# Editing a nanobody against the molybdopterin synthase sulfur carrier subunit

The surface this nanobody covers on the molybdopterin synthase sulfur carrier subunit from Betaproteobacteria is built mainly from strands, with adjoining loops and a little helix. It presents phenylalanines and other apolar side chains alongside arginines, glutamates and a glutamine. All structures and outcomes here come from computation, and none has been measured in an experiment.

Target sequence: MKIRILFFASLREQLGTGAEEIELPADVATVSALRAHLKARGGAYAKAFADKSLVRIAVNQEMVSPADAVKQGDEVAFFPPVTGG

Starting nanobody: DVQLQESGGGSVQAGGSLTLSCTASGLTFNLYLMGWYRQAPGKERELIATIFSNGDTNYKDSVQGRFIITRDNTGDNTKSTVTLQMNRLKPEDTAVYYCNTLDILSGANTWGQGTRVTVSS

A model of the two together, with the target as the first chain:
């Protein structure tokens, strides 16, 4: 399964990239599984996607929940914890 | 509710340039992702450029270096204008271009009406 991931703001800086095309195993089919997959990379990813991090996620420009599906060709955007202005 | 007003578009010869504009109004917070999608005849809508409220941008590889997305804040947190400068246009850029706004906090997702761009060889 191929998807495109996007990182914004402090996540983009922390991870050193703003976008990546990624091949996922078939069993990584939910938002929560994708987050865990990225966390498993270690290093900056383990810190950014630690269980307590309040990262917000959108799939195809819709904000999503951990149980929501991720499928072939999706664009998944990750936003750092947000503070109101 | 977020409202979108798109402008620009039209017909141009290959190698030419066009500018699209999209104004979002009714924003609740200054935390949003705006973007341009396009849909060519018989194809699925595809994301080509995004800009986050802090100015971060991302481009699809096919438009990288030719298209420039910019944002103009007027100091009014309820409005944002995003511009897509399209340079060195190719016939394969022919499509209907859609503006989209995603409010990160509320989850509101709003689409523009679409703007036709035609590039002739």
């Amino acid at each position: 399964m191929k998807i495109r991931i996007l990182f914004f703001a402090s996540l983009r800086e922390q991870l050193g990239t703003g976008a990546e095309e990624i091949e996922l195993p078939a069993d990584v089919a939910t938002v929560s599984a994708l987050r865990a997959h990225l966390k498993a990379r270690g290093g900056a990813y383990a810190k950014a996607f630690a269980d307590k991090s309040l990262v917000r996620i959108a799939v195809n420009q819709e904000m999503v929940s951990p149980a929501d599906a991720v499928k072939q060709g999706d664009e998944v955007a990750f936003f750092p914890p947000v503070t109101g202005g | 509710d977020v409202q979108l007003q798109e402008s620009g578009g039209g017909s141009v010869q290959a190698g030419g340039s066009l500018t699209l504009s999209c104004t979002a109004s009714g924003l609740t917070f200054n935390l949003y992702l705006m973007g341009w999608y396009r849909q060519a005849p018989g194809k699925e809508r595809e994301l080509i450029a995004t800009i986050f409220s802090n100015g971060d941008t991302n481009y699809k590889d096919s438009v990288q270096g030719r298209f420039i997305i910019t944002r103009d804040n007027t100091g009014d947190n309820t409005k944002s204008t995003v511009t897509l400068q399209m340079n060195r246009l190719k016939p394969e850029d022919t499509a209907v271009y859609y503006c989209n706004t995603l409010d990160i906090l509320s989850g509101a997702n709003t689409w523009g009406q679409g703007t036709r761009v035609t590039v002739s060889s």

Residues are numbered sequentially along each chain, not by an antibody scheme. In the starting model, the binder's CDR2 lies over target Arg4, Leu6, Phe8 and Arg12, CDR3 meets target Arg56, Gln61, Met63 and Val82, and CDR1 reaches target Phe8, Gln61, Phe79 and Val82. Each candidate is made from the best design so far, called the template, and compared with it.

1. Relative to the template, G107V makes the nanobody a poorer predicted binder. Gly107 in CDR3 only grazes target Met63, and the valine variant cannot be placed reliably. A branched side chain may crowd this spot or restrict a backbone shape that glycine allows.

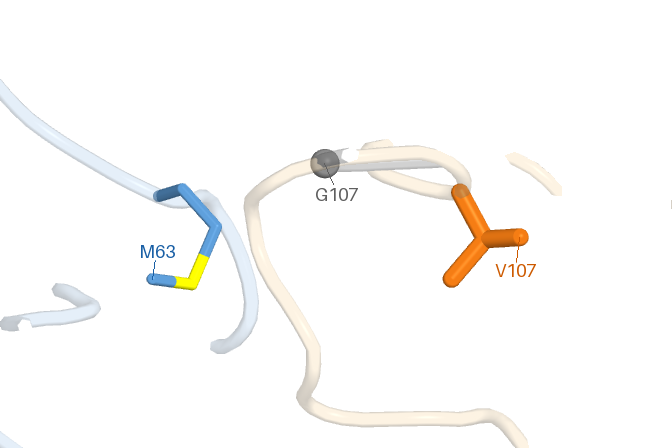
G107V is overlaid on the template's pose near target Met63, with the old side chain gray, the new one orange and the target's residues blue. Here and below, any dashes link polar atoms that lie close in one sampled model; the description keeps to bonds found in a majority of the models.

2. The L33S variant's affinity is estimated to be lower than the template's. Leu33 in CDR1 rests against target Phe8, Gln61 and Phe79, whereas the serine variant has no dependable pose. A small hydroxyl group is probably a poor substitute for hydrocarbon against these rings.

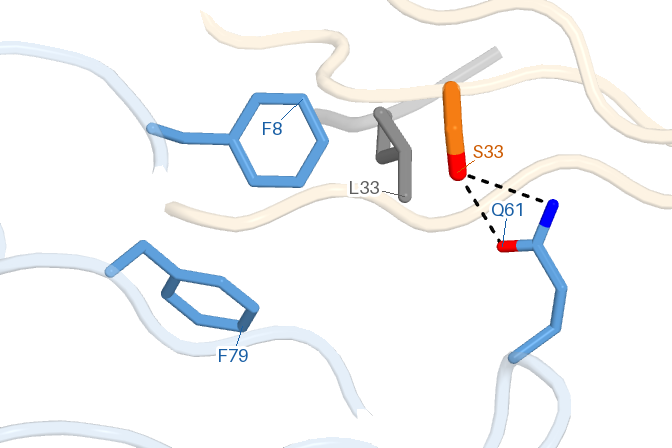
L33S is shown with target Phe8, Gln61 and Phe79.

3. With L31M, T50Y and N58A together, the modelled grip is looser than before. In the template, binder Leu31 contacts target Val82, Thr50 brushes target Phe8, and Asn58 lies against target Leu6. The new arrangement is uncertain, and no single edit can be blamed.

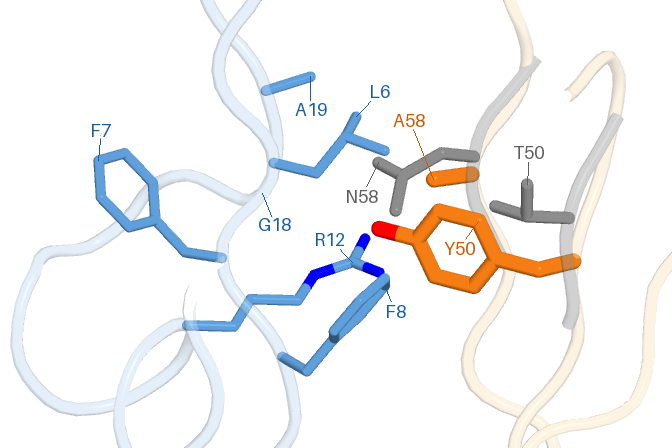
N58A and T50Y appear near target Leu6, Phe8, Arg12 and Ala19.

4. The interaction made by the N109Q variant is predicted to lose strength against the template. Asn109 in CDR3 hydrogen-bonds to the backbone of target Gln61. The variant's contacts are unresolved, but glutamine's extra methylene could carry the amide past its partner.

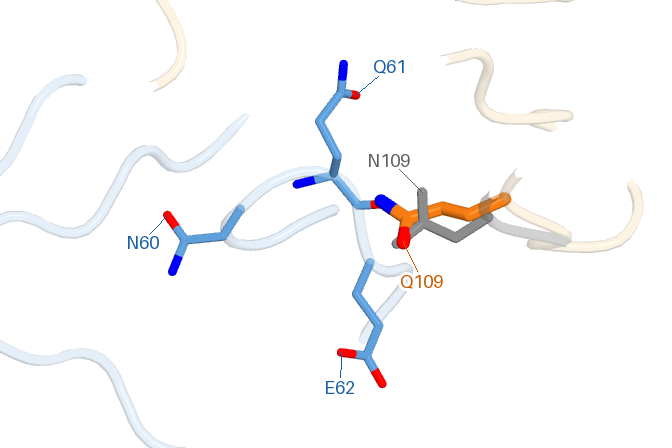
N109Q is drawn beside target Asn60, Gln61 and Glu62.

5. The L105S variant's computed binding underperforms the template's. Leu105 in CDR3 makes an apolar contact with target Val82. Serine presumably gives up that packing, although the model offers no trustworthy geometry to confirm it.

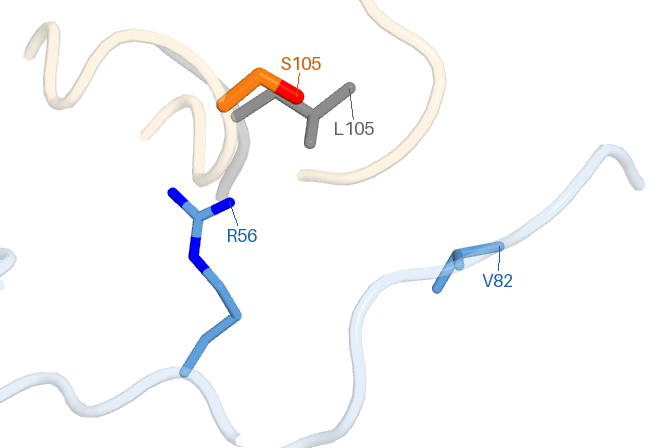
L105S is shown with target Arg56 and Val82.

6. The binder bearing L102V is expected to engage the target less tightly than the template does. Leu102 in CDR3 sits against target Gln61 and Met63. The variant's placement is unclear, but valine is shorter and branches nearer the backbone, so it may lack the reach.

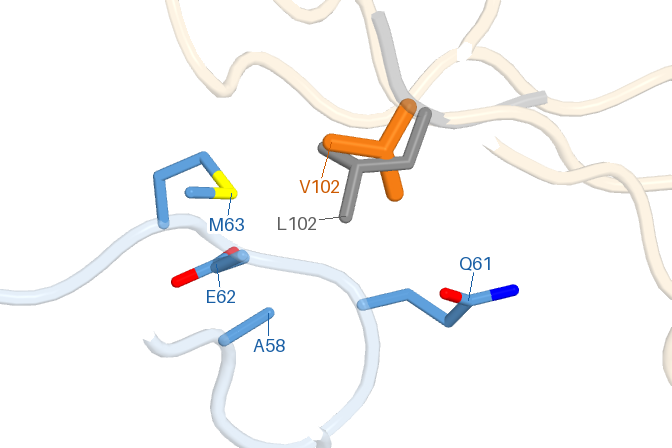
L102V is overlaid on the template's pose near target Gln61 and Met63.

7. L31M on its own makes the nanobody a better predicted binder than the template. Leu31 in CDR1 leans on target Val82, while Met31 only skims target Pro80 and Val82. These lighter contacts do not explain the gain. The result does suggest that the loss in candidate 3 involves its other edits. L31M is carried forward.

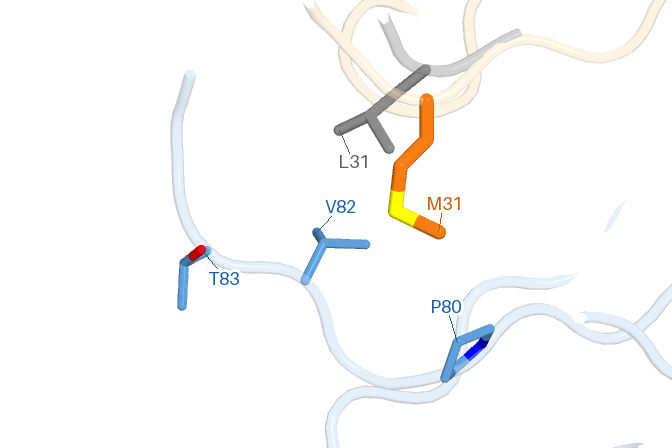
L31M appears with target Pro80, Val82 and Thr83.

8. The N58Y variant's affinity is estimated to be higher than the template's. In the current template, Asn58 in CDR2 contacts target Leu6 and hydrogen-bonds to target Arg12. Tyr58 instead hydrogen-bonds to target Arg4 and lies across target Arg4, Leu6 and Ala19, while binder Tyr59 loses its backbone hydrogen bond to that arginine. A broad ring with a polar tip seems to suit this mixed patch well enough to repay the lost bonds. N58Y joins the template.

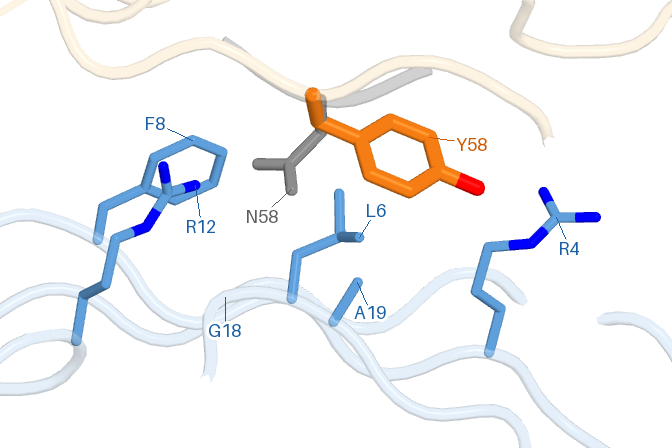
N58Y is shown with target Arg4, Leu6, Arg12 and Ala19.

9. The L102S variant's predicted grip is far looser than before. Binder Leu102 covers target Gln61 and Met63, and with serine no convincing complex emerges. Together with the valine result, this suggests that the position needs leucine's length as well as its apolar character.

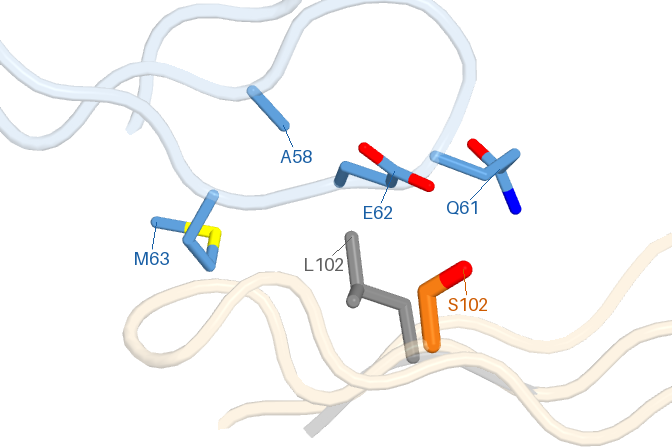
L102S is overlaid on the template's pose beside target Ala58, Gln61, Glu62 and Met63.

10. With T50L, the modelled interaction gains strength over the template. Thr50 in CDR2 is by now packed against target Phe8, whereas Leu50 makes only glancing contact with target Leu6 and Phe8. Closer packing is therefore not the evident cause, but replacing a hydroxyl beside this apolar patch may help. T50L is kept.

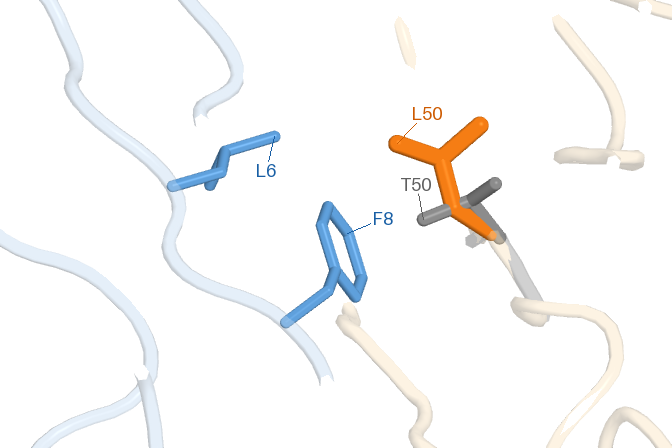
T50L is drawn with target Leu6 and Phe8.

11. The L105I variant's computed binding parallels the template's. Binder Leu105 rests on target Val82, and Ile105 lightly touches target Arg56 and Val82. Given the earlier loss with serine, apolar bulk appears to matter more here than exact branching. The template retains leucine.

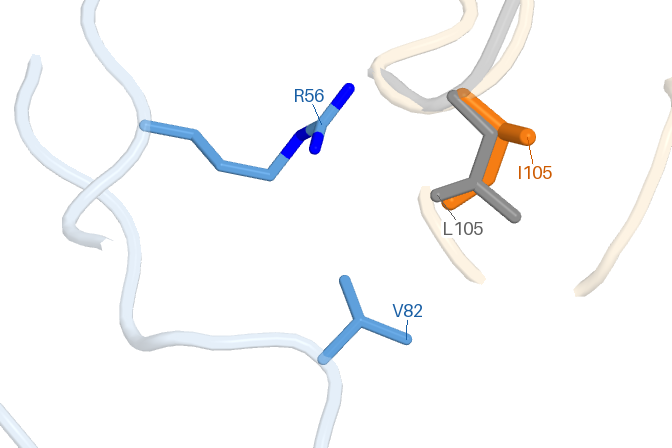
L105I appears beside target Arg56 and Val82.

12. The binder bearing T28V, T57V and L105I is predicted to engage the target more tightly than the template does. Binder position 28 has no persistent target contact before or after, position 57 keeps its backbone hydrogen bond to target Arg12, and position 105 still meets target Val82. Binder Ile104 loses its packing against target Arg56. These contacts do not account for the gain. Since L105I alone is neutral, one or both valines probably contribute, perhaps in combination with it. All three edits are carried forward.

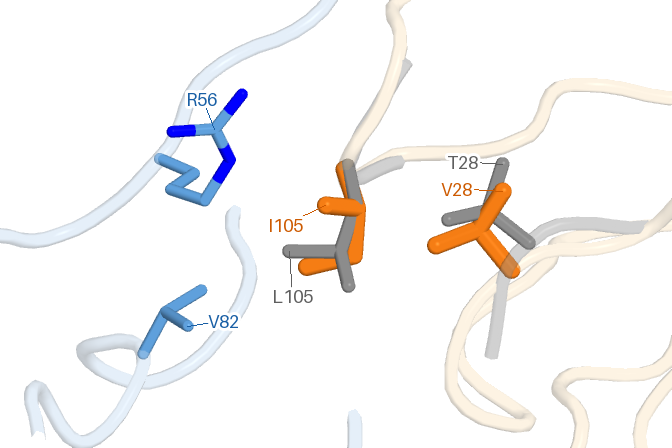
L105I and T28V are shown, with target Arg56 and Val82.

13. Relative to the template, N100H makes the nanobody a much poorer predicted binder. Asn100 in CDR3 both touches target Gln61 and hydrogen-bonds to it. His100 keeps the contact but loses the bond, which suggests that the larger ring cannot reproduce the small amide's geometry.

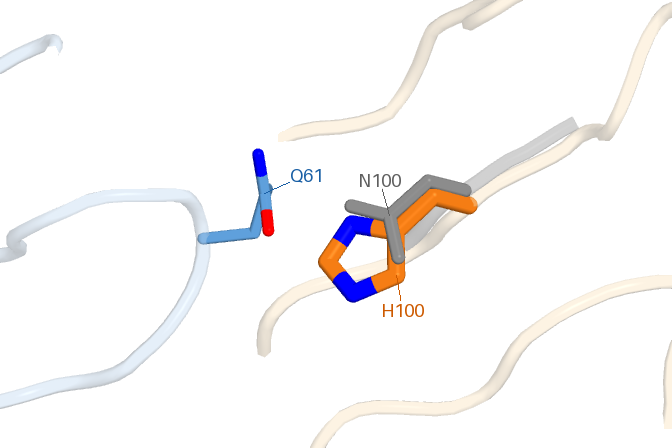
N100H is drawn beside target Gln61.

14. The affinity of the L50T reversion is estimated to be lower than the template's. Binder Leu50 brushes target Leu6, Phe8 and Gln61, while threonine reaches only Phe8, and faintly. Binder Ile105 gains a backbone hydrogen bond to target Arg56, apparently without compensating. This agrees with candidate 10, and leucine stays.

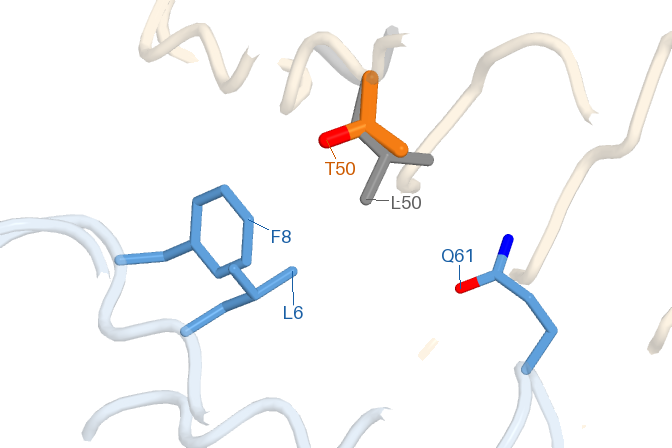
L50T is shown with target Leu6, Phe8 and Gln61.

15. The G107A variant's modelled grip is far looser than before. Binder Gly107 has just a marginal contact with target Met63, and the alanine variant finds no reliable placement. With both valine and a mere methyl disfavored, the loop likely depends on glycine's small size or backbone freedom.

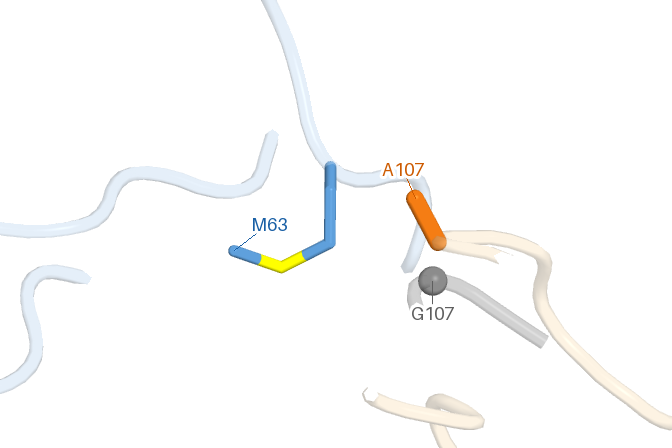
G107A is overlaid on the template's pose near target Met63.

16. With L33R, the predicted interaction loses a great deal of strength against the template. Binder Leu33 lies against target Phe8 and Phe79. The variant's geometry is uncertain, but keeping the pose would probably press a long, charged side chain into an apolar site that also disfavors serine.

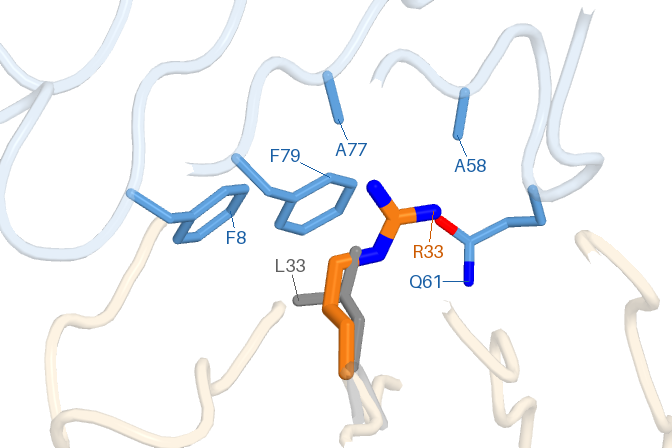
L33R is overlaid on the template's pose near target Phe8, Gln61 and Phe79.

17. With N100D, I104K and I105L, computed binding falls far short of the template's. Binder Asn100 hydrogen-bonds to target Gln61, Ile104 contacts target Met63 and Phe79, and Ile105 meets target Val82. No credible pose shows what replaces these contacts. The new charges are plausible culprits, including a lysine near target Arg56, but their effects cannot be separated.

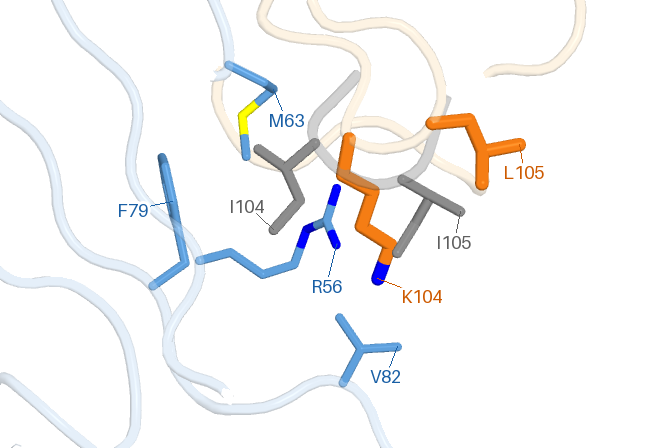
I104K and I105L are overlaid on the template's pose with target Arg56, Met63, Phe79 and Val82.

18. The binder bearing I104W is expected to engage the target far less tightly than the template does. Binder Ile104 fits against target Met63 and Phe79 while its backbone hydrogen-bonds to target Arg56. The variant cannot be positioned with confidence. An indole may simply be too large, disturbing both the packing and the backbone bond.

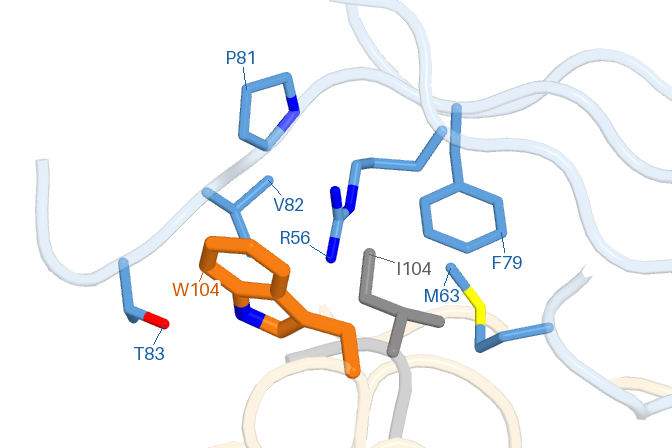
I104W is shown with target Arg56, Met63, Phe79 and Val82.

The best design overall is candidate 12, which carries T28V, L31M, T50L, T57V, N58Y and L105I. It is predicted to bind far better than the starting nanobody, with moderate confidence in the modelled interface.

Final sequence: DVQLQESGGGSVQAGGSLTLSCTASGLVFNMYLMGWYRQAPGKERELIALIFSNGDVYYKDSVQGRFIITRDNTGDNTKSTVTLQMNRLKPEDTAVYYCNTLDIISGANTWGQGTRVTVSS

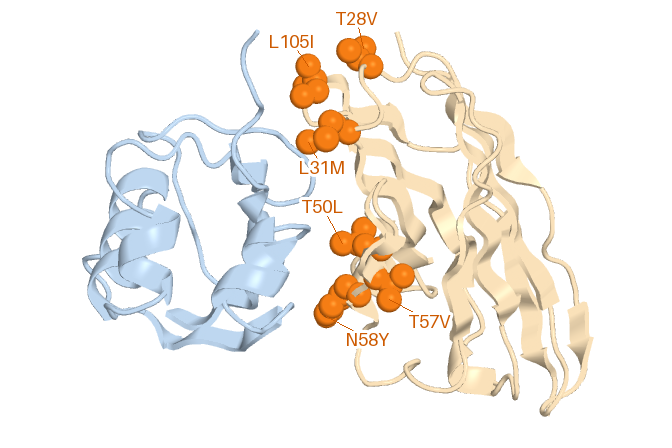
The final complex shows the target in pale blue and the binder in pale orange, with side chains that differ from the start as orange spheres.

The predictions favor a binder that covers target Phe8 and Phe79 with apolar side chains, here Leu33 and Phe52, with leucine preferred to threonine at nearby position 50. In CDR3 they favor aliphatic residues of fitting size: Leu102 against target Gln61 and Met63, Ile104 against target Met63 and Phe79, and leucine or isoleucine at 105 against target Val82. Target Gln61 is best served by the short amides of binder Asn100 and Asn109, and the patch around target Arg4 and Leu6 by binder Tyr58.

Binder Met31 is favored for reasons the contacts leave open, and Val28 and Val57 are supported only as part of a group. Binder Asp56 forms a salt bridge with target Arg12, and framework Tyr37 and Leu47 contact target Gln61 and Glu75 respectively, but like Phe52 they are untested. The predictions argue against serine or arginine at binder position 33, shorter side chains at 102, serine at 105, tryptophan at 104, larger replacements for the asparagines at 100 and 109, and adding even a small side chain to Gly107.